User: The target is the thiamine biosynthesis protein ThiS.

Target sequence: MHVELNGERVETDAATLADLLESRGFGGKVVATAVNGDFVPVGLRAGTALKDGDRIEVLAPMQGG

Starting antibody Fv, each chain numbered sequentially: VH: QVQLQQSGTELKKPGASVKISCKATGYTKTSREMEWIKQRPGHGLEWIGEIGNQSDRQNYNENFKGKATFTANTSSNTVYMQLSSLTSEDSAVYYCARFKMSKIHFYWGQGTLVTVSA VL: DIVMTQSQKFMSTSVGDRVSVTCKASQNLYIFLAWYQEKPGQSPKTLIYSANNLASGVPDRFTGSASGTDFTLTITNVQSEDLAEYFCQQFFGPPWTFGGGTKLEIK

Backbone model:
Amino acid sequence: MHVELNGERVETDAATLADLLESRGFGGKVVATAVNGDFVPVGLRAGTALKDGDRIEVLAPMQGG
Amino acid sequence: QVQLQQSGTELKKPGASVKISCKATGYTKTSREMEWIKQRPGHGLEWIGEIGNQSDRQNYNENFKGKATFTANTSSNTVYMQLSSLTSEDSAVYYCARFKMSKIHFYWGQGTLVTVSA
Amino acid sequence: DIVMTQSQKFMSTSVGDRVSVTCKASQNLYIFLAWYQEKPGQSPKTLIYSANNLASGVPDRFTGSASGTDFTLTITNVQSEDLAEYFCQQFFGPPWTFGGGTKLEIK
Repeated sequence: MHVELNGERVETDAATLADLLESRGFGGKVVATAVNGDFVPVGLRAGTALKDGDRIEVLAPMQGG
Repeated sequence: QVQLQQSGTELKKPGASVKISCKATGYTKTSREMEWIKQRPGHGLEWIGEIGNQSDRQNYNENFKGKATFTANTSSNTVYMQLSSLTSEDSAVYYCARFKMSKIHFYWGQGTLVTVSA
Repeated sequence: DIVMTQSQKFMSTSVGDRVSVTCKASQNLYIFLAWYQEKPGQSPKTLIYSANNLASGVPDRFTGSASGTDFTLTITNVQSEDLAEYFCQQFFGPPWTFGGGTKLEIK
């Protein structure tokens, strides 16, 4: 399927948001995520099924300190 | 900077309903869902639920199903919460809040005091 | 539901002191916890996000720490304007749940 990740078209066979983040190198990173404009917390990522055409945003919440 | 402006104080009788508004301005492109939180003295803070970017994505705390109903006017960036069948237990300050995605915390509106008395 | 417990409801301290407010989660939150300050007549203000990150505009005398499911907000050099209620919130998953709060009094 195809999803939009931070504005870029990405082909993926990931079933969930958690799987997508792992495959894209975000596993274990402190990031904030949204699907179609709605925040998805860490605890819901594994239960969030991806659909073809989903818009996914991944943001690093902090740079430096 | 997100600014959340809520409607003003409400004084209601038991059995009535009330509709509280929350308008977002200065919004950045992070999260678009709006959260609703109840604060009653001595009872702490309770999450009521959320309305997502599109009004058809709504999640309610089980404790507030049948009590609270969310609606939205996306053209005005305004969401509403209606509380039905008011009792004294509904007397509280009600906050809208928006998740600030870059830093993982809520940004809070100023609160709306609802007082239910006979 | 994730239960957040603040066992001390009231604390009393003096200007210049060090005080710690604790919050215990019923499960592992990793870093997904925030601390809020609520002063009388004001809406909540974020002090700490992601367990130990200082929010913008907050004095560095506020620090957050975590050990397992135990989270601590520490205030050093307490000031009179720190008179407030302090509460934690988990961001691991809905329903969003809050600690019961700790009211800090300044003598």

Advisor: All structures and binding effects discussed here are computed predictions, not measurements.

User: What does light W96L do? In CDR-L3, W96 packs against target F39 and P41.

Advisor: The mutant ranks about the same, so the start remains the running best. L96 makes no steady contact, while light Y49 gains a hydrogen bond to the backbone of target G64. The large ring seems dispensable.

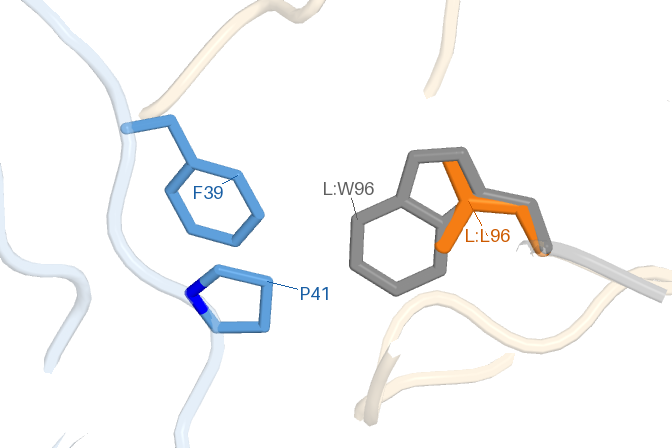
Light W96L near target F39 and P41, with the old side chain gray, the new one orange and the target blue. The close-ups each come from a single predicted structure, whose polar contacts are dashed; only those that persist from model to model count as bonds in the text.

User: And heavy I104P? This CDR-H3 isoleucine rests on target P61.

Advisor: Predicted binding is weaker. No reliable pose emerges, but proline may constrain the loop unfavorably.

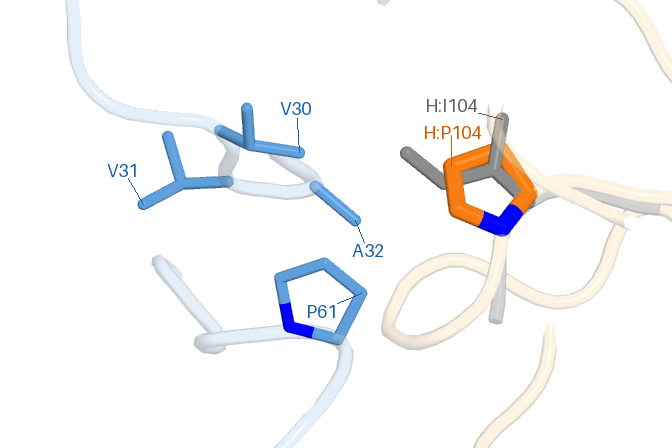
Heavy I104P, overlaid on the earlier pose, with target V30, V31, A32 and P61.

User: What about heavy N53V and I104F with light Y49R? The old residues touch target G37, P61 and M62, respectively.

Advisor: This mutant underperforms in silico. Its placement is uncertain, and no single change can be blamed.

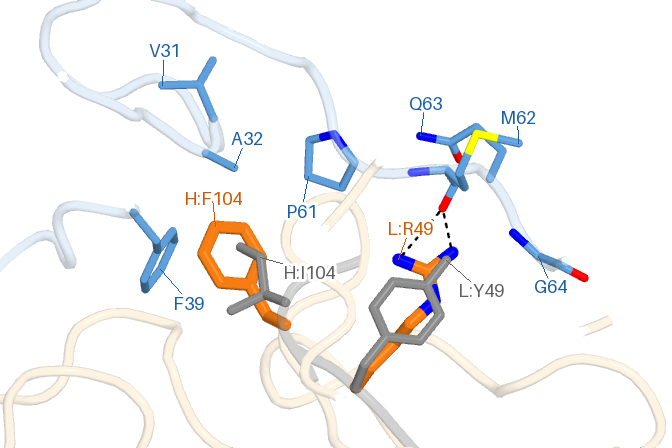
Heavy I104F and light Y49R near target F39, P61 and M62.

User: Take heavy F99L with light I31V and F32L. The originals lie against target F39, V30 and V42, respectively.

Advisor: The combination is expected to reduce affinity. The model finds no convincing pose; shrinking three hydrophobic side chains together may leave too little packing.

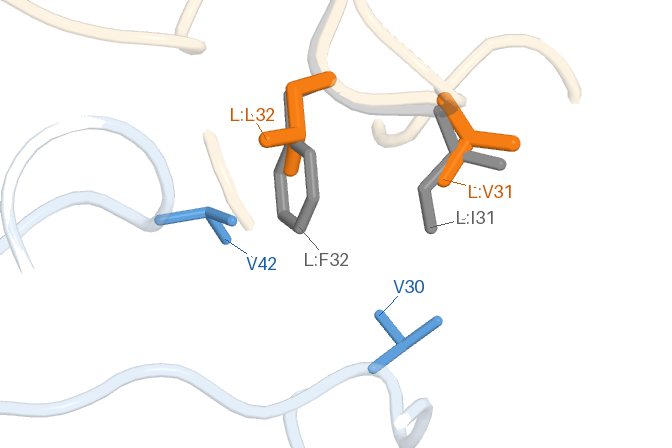
Light F32L and I31V, overlaid on the earlier pose, with target V30 and V42.

User: How does heavy S102R fare? This CDR-H3 serine only grazes target A60, P61 and M62.

Advisor: It ranks better and becomes the running best. R102 packs on target L59, probably because its long aliphatic stem reaches a strand that serine cannot.

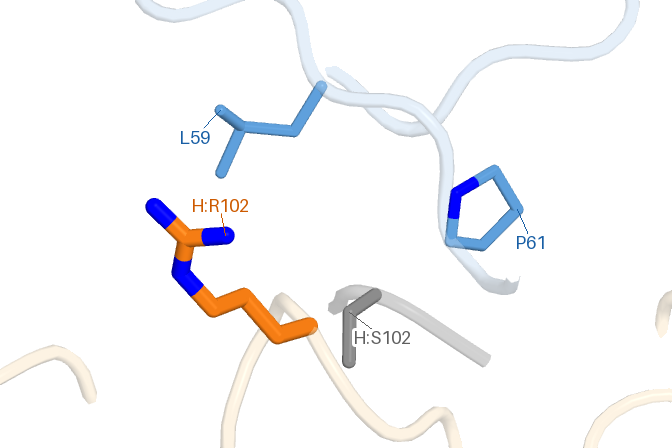
Heavy S102R beside target L59 and P61.

User: What of heavy F99R and R102G, where the current side chains meet target F39 and L59?

Advisor: Predicted binding is far weaker, and no pose is dependable. Placing a charge against an aromatic patch and removing the side chain that reaches target L59 could both be costly.

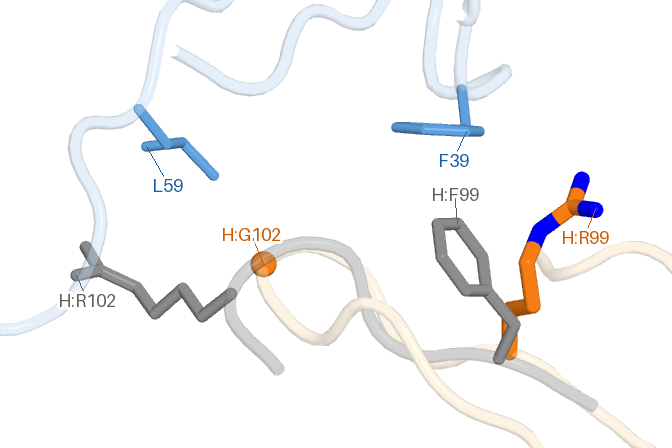
Heavy R102G and F99R with target F39 and L59.

User: Consider heavy Q54R with light Y30E and G93D. Only G93 touches the target, lightly, at P41.

Advisor: The trio outperforms the running best in silico and replaces it. Light D93 packs on target G43 in a short helix, light E30 brushes target V30 and V42, and heavy R54 makes no steady contact. Heavy M101 gains target F39, though heavy R32 and light F92 lose some packing. The new contact from D93 may help, but its share is unknown.

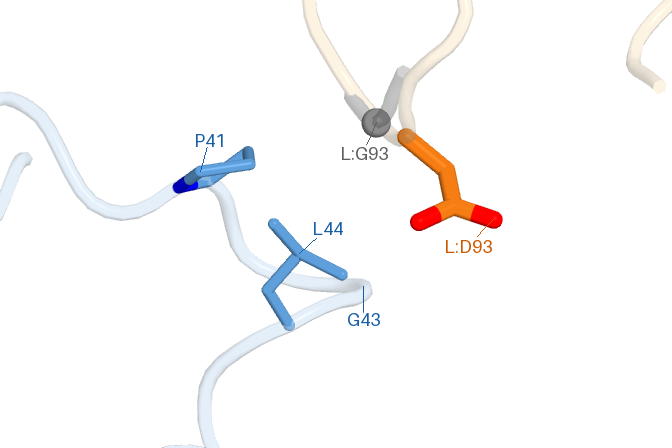
Light G93D near target P41, G43 and L44.

User: And heavy N53R with light F92N? N53, in CDR-H2, now hydrogen-bonds to target D38. F92 packs on target V42 and forms a backbone hydrogen bond with target G43.

Advisor: This pair ranks far worse. R53 loses target D38 despite their opposite charges, and N92 bonds to the backbone of target V42 and G43 without the ring's packing. Heavy M101 also loses target A32, T33 and F39. Both original side chains plausibly fit better.

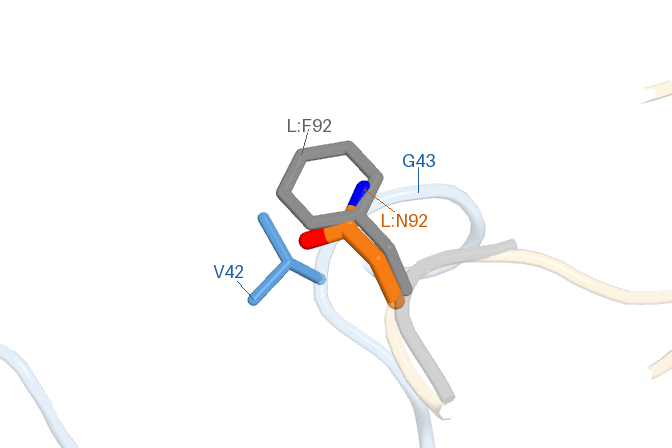
Light F92N beside target V42 and G43.

User: What happens with light Y49I? This framework tyrosine just skims target P61.

Advisor: It is expected to reduce affinity, so the tyrosine stays. I49 skims target M62 instead, and such faint contacts do not explain the drop.

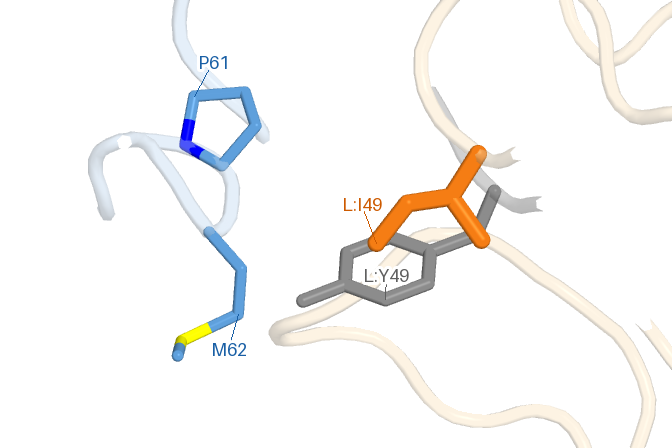
Light Y49I near target P61 and M62.

User: How about heavy S31P with light F32M? S31 grazes target G37, and F32, in CDR-L1, packs on target V42.

Advisor: The mutant underperforms in silico by a wide margin. P31 still grazes target G37, but M32 only brushes target V30 and V31. Light F92 loses its backbone bond to target G43, and heavy M101 and I104 leave target F39. These losses apparently outweigh gains that include a salt bridge from heavy R32 to target E57.

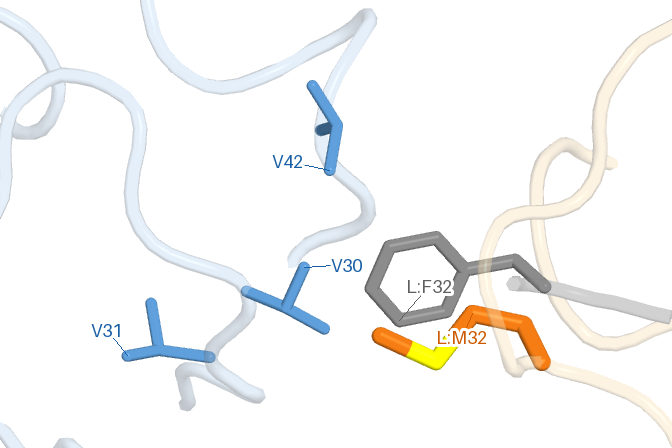
Light F32M with target V30, V31 and V42.

User: What about heavy F99L with R102L? F99 packs on target F39, while R102 now only lightly touches target L59 and P61.

Advisor: Predicted binding is stronger, making this the running best. L99 keeps target F39 and L102 packs on target L59, although heavy M101 trades target A32 and T33 for G37, and heavy E33 loses a hydrogen bond. Leucine plausibly suits both nonpolar spots, but their contributions cannot be separated.

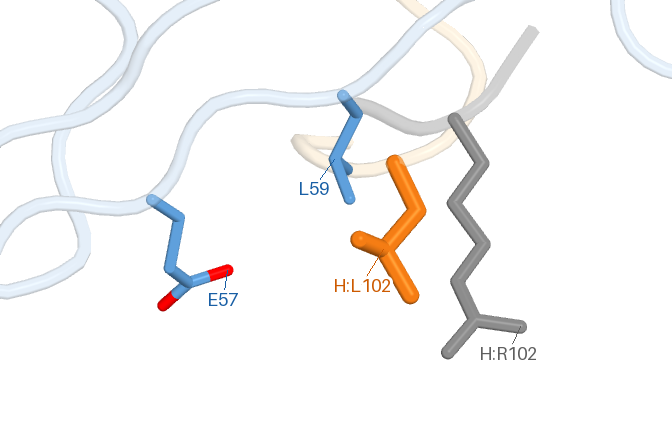
Heavy R102L beside target E57 and L59.

User: And light F32K? The ring sits against target A32 and V42.

Advisor: It ranks far worse, with no trustworthy pose. Lysine probably brings a charge into a hydrophobic patch while giving up the ring's broad surface.

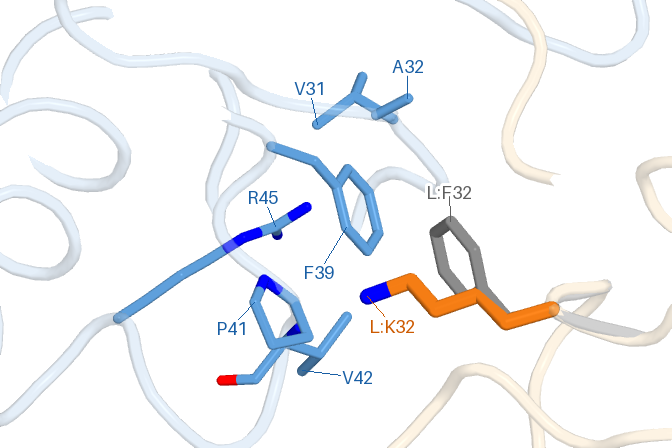
Light F32K, overlaid on the earlier pose, with target A32, F39, V42 and R45.

User: What does heavy G52K do? This CDR-H2 glycine has no steady target contact.

Advisor: The change is expected to enhance affinity and joins the running best. K52 packs against target D38, heavy N53 gains a backbone hydrogen bond to that aspartate, and heavy E33 no longer sits close to it. The acidic residue likely benefits from a positive neighbor and less repulsion.

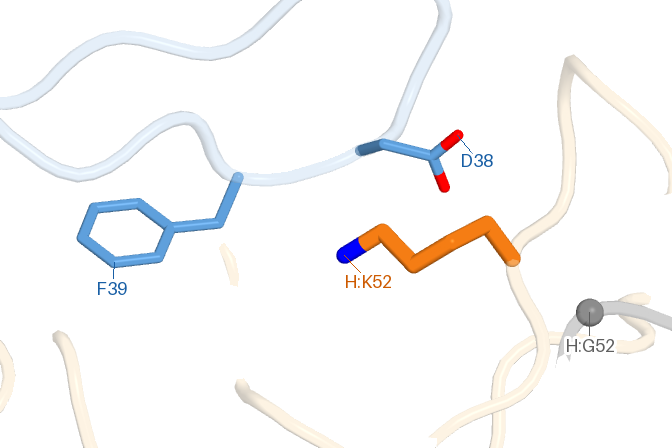
Heavy G52K near target D38 and F39.

User: Take light F91L with P94R, both in CDR-L3. F91 contacts target F39, and P94 contacts target P41 and L44.

Advisor: Predicted binding is much weaker. L91 merely grazes target P41, and R94 makes only faint contact with target F39, P41 and L44. Light F32 loses target A32, and heavy E33 again nears target D38. Looser packing is a likely cause, though either change could be responsible.

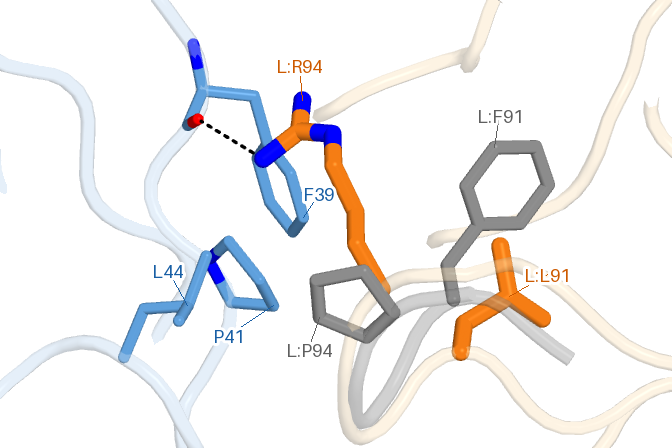
Light P94R and F91L with target F39, P41 and L44.

User: How do heavy L102R and light W96F fare together? L102 now just brushes target E57 and L59, while W96 packs on target F39 and P41.

Advisor: They outperform the running best in silico, and both carry forward. R102 packs on target L59, and F96 retains target P41. Heavy M101 exchanges target G37 for E57 and L59, and heavy N53 packs on target D38. CDR-H3 may sit better against the strand, but this does not establish that arginine beats leucine.

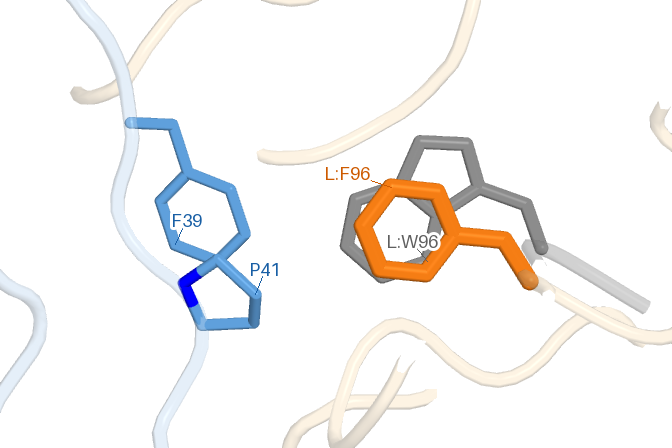
Light W96F beside target F39 and P41.

User: What about light F32M alone? F32 currently touches target A32, F39 and V42.

Advisor: It is expected to reduce affinity sharply. M32 makes only glancing contact with target V31 and V42. Since methionine is nonpolar too, the ring's shape seems to matter as well as its hydrophobicity.

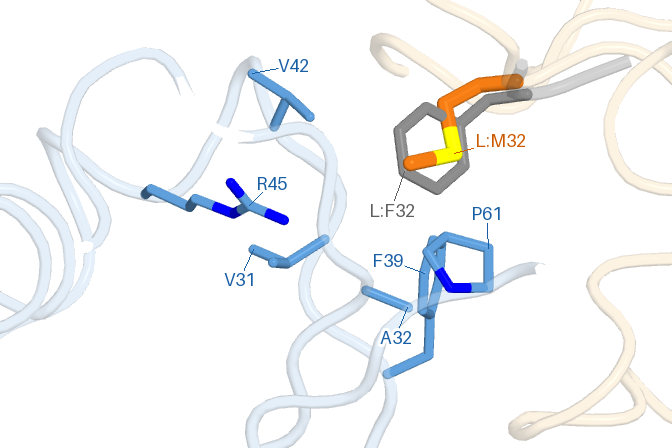
Light F32M near target V31, A32, F39 and V42.

User: And heavy L99V with light F91W? Both current residues pack on target F39.

Advisor: The mutant ranks worse and is not kept. W91 still packs on target F39, but V99 hardly reaches it, and light P94 loses target P41, despite new contacts from heavy R54 and I104. Valine may be too short, or tryptophan may displace its neighbors.

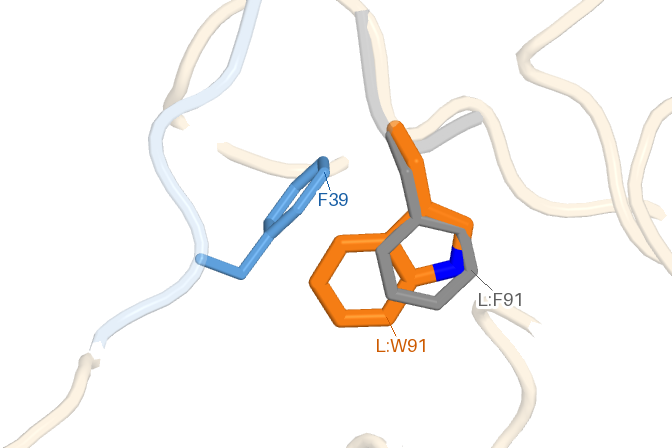
Light F91W against target F39.

User: Which design is best overall?

Advisor: The one with heavy G52K, Q54R, F99L and S102R, plus light Y30E, G93D and W96F. It ranks far better than the start, and its interface is predicted with confidence.

Its sequence: VH: QVQLQQSGTELKKPGASVKISCKATGYTKTSREMEWIKQRPGHGLEWIGEIKNRSDRQNYNENFKGKATFTANTSSNTVYMQLSSLTSEDSAVYYCARLKMRKIHFYWGQGTLVTVSA VL: DIVMTQSQKFMSTSVGDRVSVTCKASQNLEIFLAWYQEKPGQSPKTLIYSANNLASGVPDRFTGSASGTDFTLTITNVQSEDLAEYFCQQFFDPPFTFGGGTKLEIK

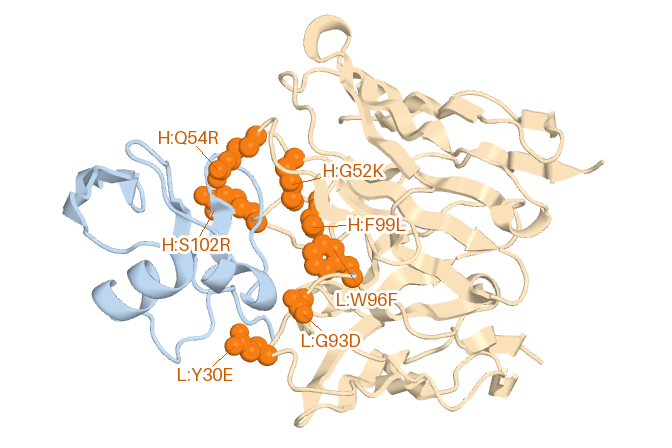
The whole final complex, with the target pale blue, the binder pale orange and side chains that differ from the start as orange spheres.

User: What does this target want from a binder?

Advisor: The predictions favor hydrophobic packing around target F39, supplied by heavy L99 and I104 and light F32 and F91. Phenylalanine at light 32, which also covers target A32 and V42, is the clearest preference. Light F92, D93, P94 and F96 line the target stretch from P41 to L44, with F92 adding backbone hydrogen bonds; light 96 also tolerates leucine.

The target's strands suit long side chains with nonpolar surface: heavy M101 spans target A32 to A34, E57 and L59, and arginine or leucine at heavy 102 can reach target L59. At the polar edge, target D38 favors lysine at heavy 52 beside a hydrogen-bonding asparagine at heavy 53, while heavy D56 forms a salt bridge with target K51.

The predictions argue against lysine or methionine at light 32, proline at heavy 104 and isoleucine at light 49. Less certainly, since these changes come in combinations, they disfavor arginine at heavy 53, heavy 99 or light 94, valine at heavy 99, and replacing the phenylalanines at light 91 and 92.